User: Here are the target, a DUF4377 domain-containing protein from Bacteroides, and a starting nanobody.

Target: MFFLVVAMLLCRGVAYAYSPSANDPISKSGGIEQDIPPPHIPPPPLPSQIFLHVGEISETPYPMIGAMVWECDNPPVGIEQEESYIFGTMIILRIKGVAAGRYQVDMKWYNPLNPGQPPLGRQTIEVIVQPWP

Nanobody: QVQLQESGGGSVQAGGSLKLSCAASGRIDNIYEFGWFRQAPGQDREFVATINWYGSIDYADSVKGRFTISRDNAKNTGYLQMNSLKPEDTAVYYCAAVIIDIDEGSYFSIYWGQGTQVTVSS

A model of the two together, with the target as the first chain:
């Protein structure tokens, strides 16, 4: 519950310290401006596969880069995204497996403060949701 | 597989001190960030403190100046020194660790401990 409130505050442009990777030429992403970070900064990678049992929530940290977030893009029935939360310099992506199955989940990397612009990156992840034994 | 074990919880009088430890074990390449969270009965889990590999530290306002987070990278262990304890600090304290897996595309995983009880009496 506490983490759901923090995730909502993050989506409203709360500024946190960001440590760029060695591959990112930009050490500072703009503050409150609607500018999107340059397209040269790759999205932080997610695991290619996530394994869950029905009802479980996967938690995947990724580095905080400005206001950018990973979000499920039209997830399939059987997959739900739970509200993310902040852990230090990381955002925790939370994905719940609602029904048993094997799903291809399209993830979009975008600025929720400027939703009219297209996502700056995408990754498809495979989510495998198993029934309990 | 990674497991976190908290220790150092217990009961103290208001104004007292406790030091919590969080020992990480299993297959660990690098612990990028340690964190402490707490949950009192009937309340949501609350952020307390984080420390990353480079020594960057963040505290909740409610504990600033009273709590000190630290880590020993050689032992894969995080610590929380809690001074000037108040009854409102009573909670189950959970540690968490964010671990980077450089060999698999440099993505991150998070692990949680089972929690340790801290009780502060008036």

How does the nanobody sit?

Advisor: It gathers around F87, on a target strand. With each chain numbered sequentially, binder E33, F37, T50, A96, V98 and I110 all pack against that ring. Binder E33 also hydrogen-bonds to T89 in the adjoining target loop, and framework W112 to target E59. CDR3 covers target P61, P63 and M90 and reaches L46 and P47. All structures and binding effects discussed here are computed, not measured.

Each step is compared with the parent sequence, the best design so far.

User: What does T50I/Y107L do?

Advisor: Predicted affinity decreases sharply, and the model cannot place the nanobody reliably. In the parent, T50 in CDR2 rests against target F87 and G88, while Y107 in CDR3 lies on target L46 and P47. Isoleucine may crowd the first site, and leucine offers proline no ring to stack against, but the two effects cannot be separated.

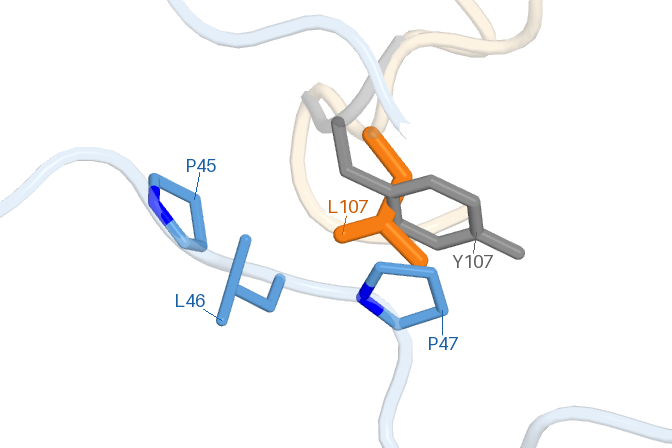
Y107L laid onto the parent's pose near target P45, L46 and P47, with the old side chain gray, the new one orange and target residues blue. The close-ups each come from a single predicted structure, whose polar contacts are dashed; the text goes by what most predictions agree on, which may be fewer bonds.

User: And E33D/G105L?

Advisor: This pair comes out far behind in the prediction, with no dependable pose. E33 in CDR1 lies along target F87 and G88 and hydrogen-bonds to T89, including its backbone. Aspartate keeps the charge but is a carbon shorter, so it may fall short. Binder G105 has no lasting contact, though leucine could restrict how CDR3 bends.

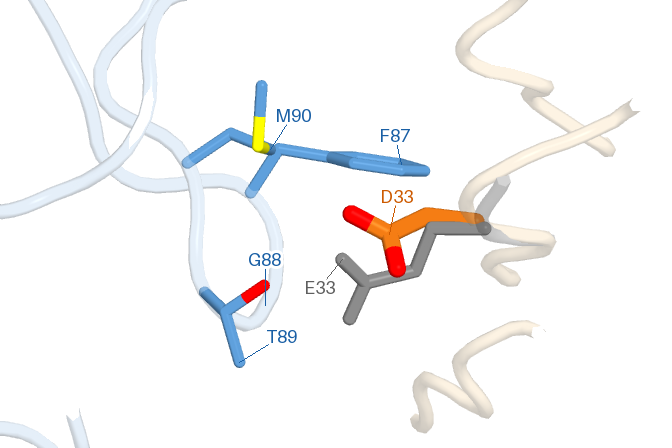
E33D on the parent's pose, with target F87, G88, T89 and M90.

User: How about T50R/V98Y?

Advisor: By the model, it is much less likely to bind. Both original side chains touch target F87, and V98 in CDR3 also meets target P61 and M90. No clear arrangement emerges for the variant, plausibly because arginine and tyrosine are too bulky for these close quarters.

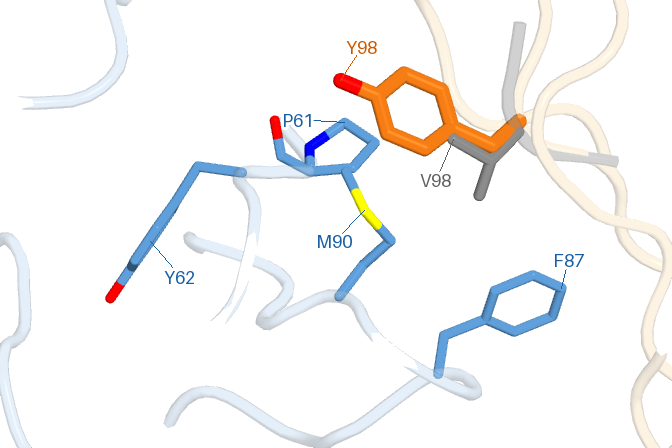
V98Y on the parent's pose, among target P61, Y62, F87 and M90.

User: What happens with Y32F/G35I/Y107K?

Advisor: The modelled interaction gets far weaker and the placement becomes uncertain. In CDR1, Y32 leans on target M90 and loses only its hydroxyl, whereas G35 grazes target F87 and gains a branched side chain where there may be little room. Y107K swaps a ring for a flexible, charged chain. Any of them could contribute.

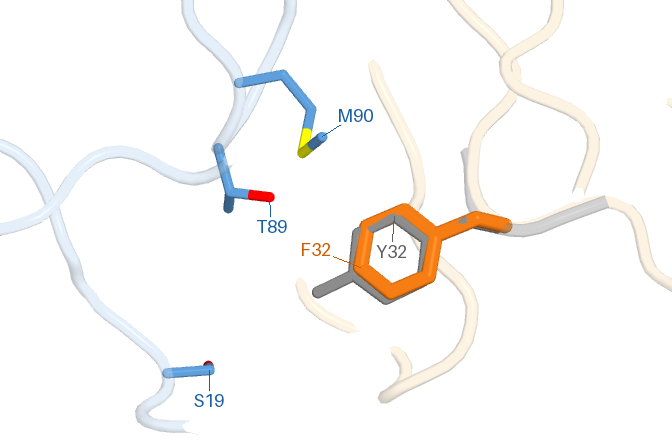
Y32F on the parent's pose, near target S19, T89 and M90.

User: And Y107K/S109T?

Advisor: Predicted affinity falls steeply, leaving no trustworthy pose. Lysine seems a poor substitute for tyrosine against the nonpolar target L46 and P47. Still, binder S109, which only brushes target P61, gains a branch that could alter CDR3, so lysine is not isolated as the cause.

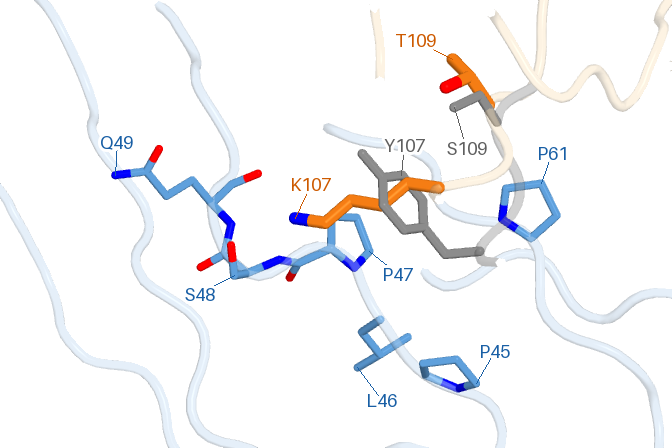
Y107K/S109T on the parent's pose, with target P45 to Q49 and P61.

User: What about Y32T/E33K/F34Y, all in CDR1?

Advisor: It lands far behind in the prediction, without a settled pose. Lysine reverses the charge at binder 33 and cannot accept hydrogen bonds as glutamate can from target T89, making it the natural suspect. However, Y32's contact with target M90 may also suffer, and F34, at the fringe of target F87, changes too.

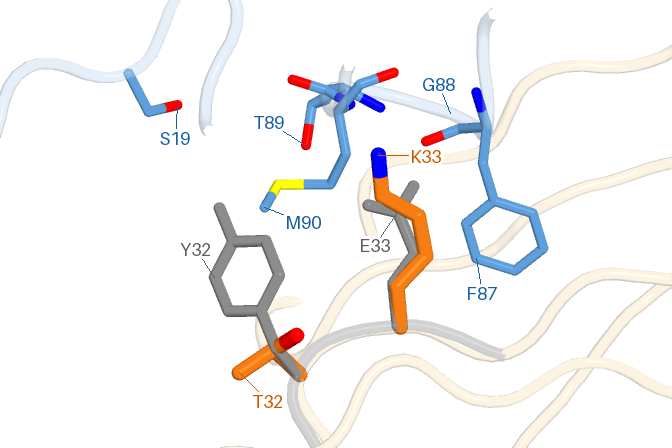
Y32T/E33K on the parent's pose, near target S19 and F87 to M90.

User: How does Y107T/F108A fare?

Advisor: The model makes binding much less likely and finds no convincing fit. Binder F108 covers target P61, P63 and M90, while Y107 covers target L46 and P47. Shrinking both rings probably removes too much nonpolar surface from CDR3.

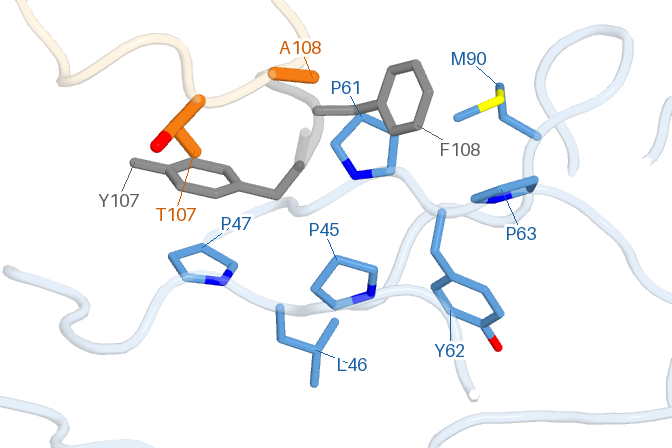
Y107T/F108A on the parent's pose, with target P45 to P47, P61 to P63 and M90.

User: What does N30S/Y32E/I110M do?

Advisor: Predicted affinity increases, and this becomes the parent sequence. In CDR3, I110 packs against target E59, P61 and F87; methionine keeps the last two and trades E59 for I92. Its flexible, unbranched chain may suit that hydrophobic patch better. Binder E32 still touches target M90, so that contact needs no ring, and position 30 stays off the interface. The gain belongs to the three replacements together.

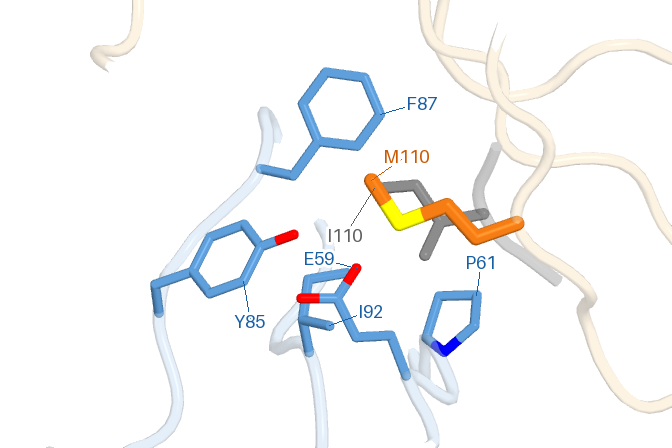
I110M among target E59, P61, Y85, F87 and I92.

User: From there, F108N/S109P?

Advisor: The modelled interaction weakens greatly, and the pose is no longer reliable. Asparagine puts a polar amide where F108 meets the nonpolar target P61, P63 and M90. Proline at binder 109, a position hardly touching the target, could also distort the CDR3 backbone.

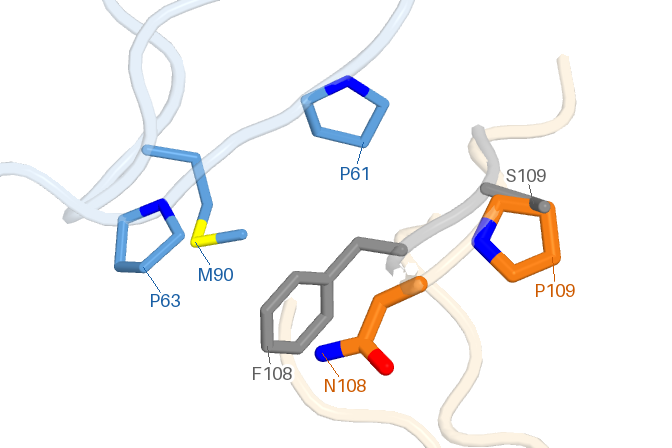
F108N/S109P near target P61, P63 and M90.

User: And S106Y/M110Y?

Advisor: That comes out well behind in the prediction, a large drop with no secure placement. Binder M110 fits among target P61, F87 and I92, where a rigid tyrosine may not. S106 in CDR3 merely skims target P45, but a ring there could get in the way too.

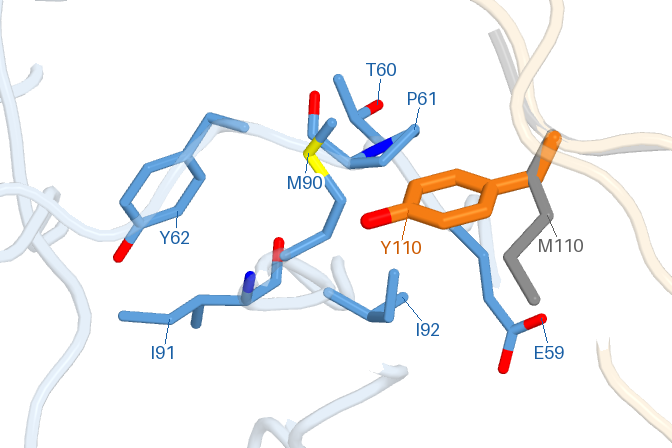
M110Y on the parent's pose, with target E59 to Y62 and M90 to I92.

User: What about F34A/G35V/Y107F?

Advisor: It is far less likely to bind, by the model, which settles on no pose. Phenylalanine retains the ring that binder Y107 now lays on target P45, L46 and P47. Positions 34 and 35 scarcely touch target F87, but alanine may hollow out the nanobody's core and valine may crowd the interface. A need for Y107's hydroxyl is therefore not established.

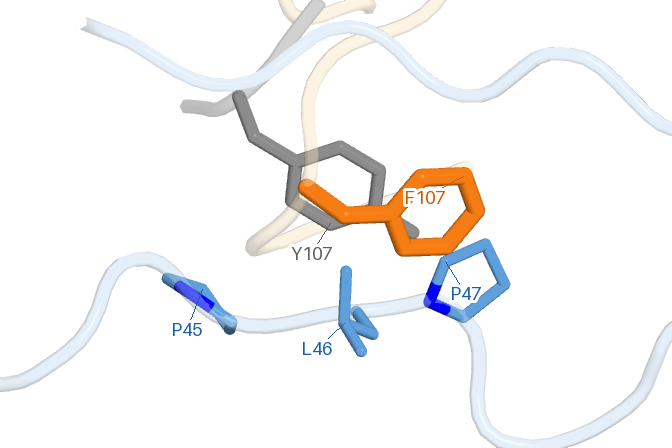
Y107F beside target P45, L46 and P47.

User: How does T50A/S109Q do?

Advisor: The modelled interaction gets stronger, so both replacements are carried forward. Binder A50 packs on target F87 as threonine did, and Q109, like serine, only grazes target P61. The contacts thus leave the gain unexplained. A preference for a small side chain at 50 would fit the isoleucine and arginine steps, though none changes that position alone.

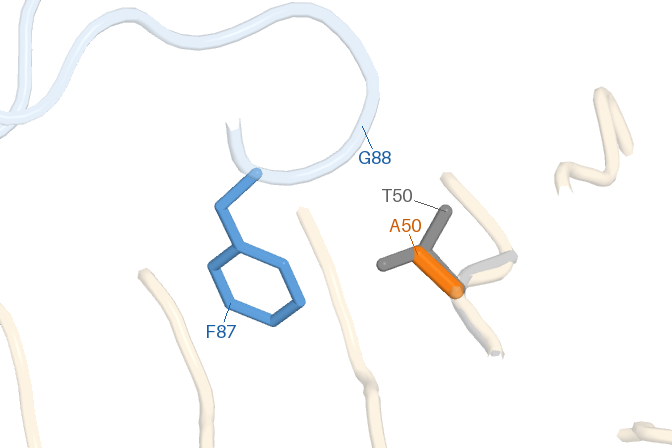
T50A beside target F87 and G88.

User: And F34I/F108L?

Advisor: This pair comes out ahead in the prediction and joins the parent sequence. Binder L108 keeps target M90 but gives up P61 and P63, while I34 remains marginal to target F87. Elsewhere, framework F47 now packs on F87, so the gain may reflect better seating around that ring. Given the alanine and asparagine variants, position 108 seems to need hydrophobic bulk rather than a ring specifically.

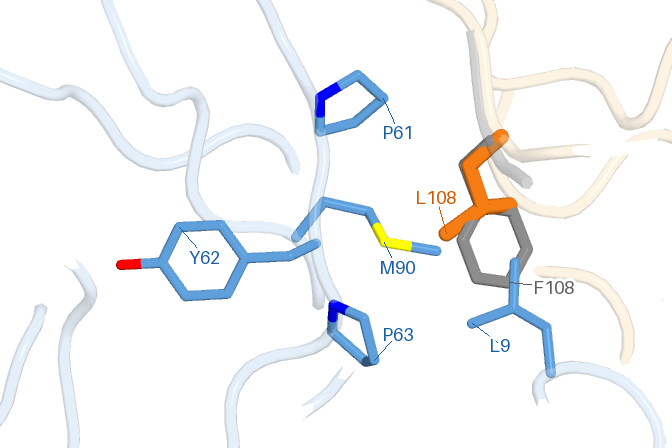
F108L, with the old binder laid onto the new pose, near target L9, P61, Y62, P63 and M90.

User: What happens with D29L/S56I?

Advisor: Predicted affinity is about unchanged, so the parent stays. In CDR2, I56 packs on target T89, which serine only brushed. The pose shifts, and binder N52 gains a hydrogen bond to T89, while position 29 in CDR1 stays clear of the target. These added contacts bring no net predicted benefit.

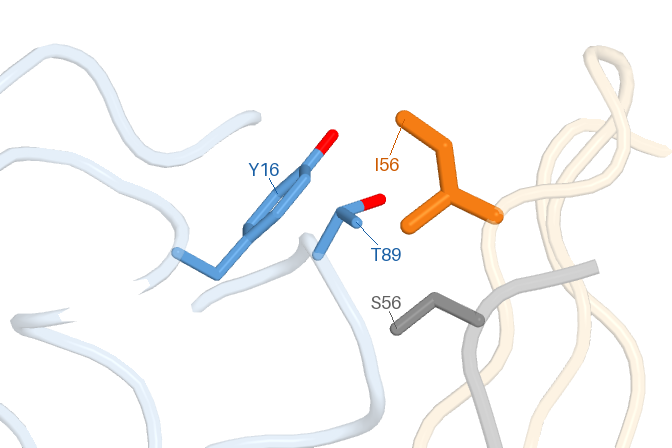
S56I near target Y16 and T89.

User: And S56L/D58N/V98Y?

Advisor: Predicted affinity decreases heavily, with no credible pose. Binder S56 is peripheral and tolerated isoleucine, and D58, also in CDR2, makes no sustained contact. Suspicion falls on V98Y, now part of two large losses: the space among target P61, F87 and M90 may hold valine but not tyrosine.

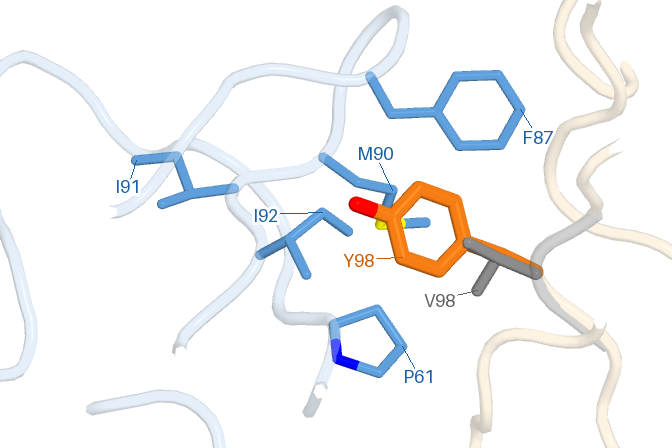
V98Y on the parent's pose, with target P61, F87 and M90 to I92.

User: How about E33F/Y107W/Q109V?

Advisor: The modelled interaction is much weaker, and the nanobody's position is uncertain. Phenylalanine's side chain cannot reproduce E33's hydrogen bonding to target T89. Tryptophan also enlarges the ring facing target P47, and valine adds a branch near target P61, so the causes remain mixed.

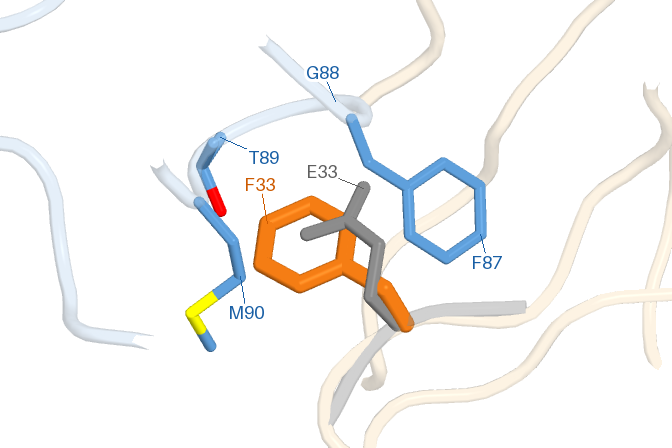
E33F on the parent's pose, beside target F87, G88, T89 and M90.

User: What does D29E/S106N do?

Advisor: It comes out roughly level in the prediction, and neither replacement is kept. Neither binder position holds a steady target contact before or after, which fits the small effect of these polar swaps.

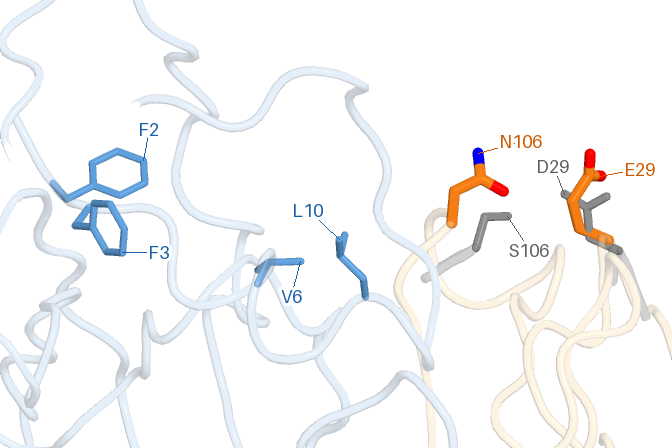
D29E/S106N with target F2, F3, V6 and L10.

User: Which design is best overall?

Advisor: The one carrying N30S/Y32E/F34I/T50A/F108L/S109Q/I110M. Its predicted affinity is far above the start's, and its interface is modelled with confidence. In this complex, binder E32 also forms a salt bridge with R12 on a target helix.

Final design: QVQLQESGGGSVQAGGSLKLSCAASGRIDSIEEIGWFRQAPGQDREFVAAINWYGSIDYADSVKGRFTISRDNAKNTGYLQMNSLKPEDTAVYYCAAVIIDIDEGSYLQMYWGQGTQVTVSS

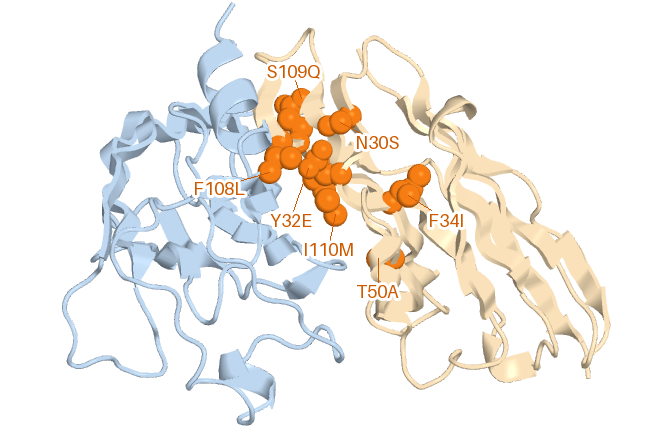
The whole final complex, with the target pale blue, the binder pale orange and side chains that differ from the start as orange spheres.

User: So what does this target want from a binder?

Advisor: The predictions favor a close, largely hydrophobic fit around target F87, made by binder F37, F47, A50, A96, V98 and M110. They point to a small residue at binder 50, a compact one at 98, a flexible hydrophobe at 110 reaching target I92, and leucine at 108 against target M90. Binder Y107 lies on target P47, and every variant replacing it falls behind.

The favored polar anchors are binder E33 to target T89, W112 to target E59, and E32 to target R12.

The predictions disfavor replacing binder E33, branched residues in place of G35, bulk at 50, tyrosine at 98 or 110, and small or polar residues at 108. Every step combines replacements, so these individual preferences remain inferences.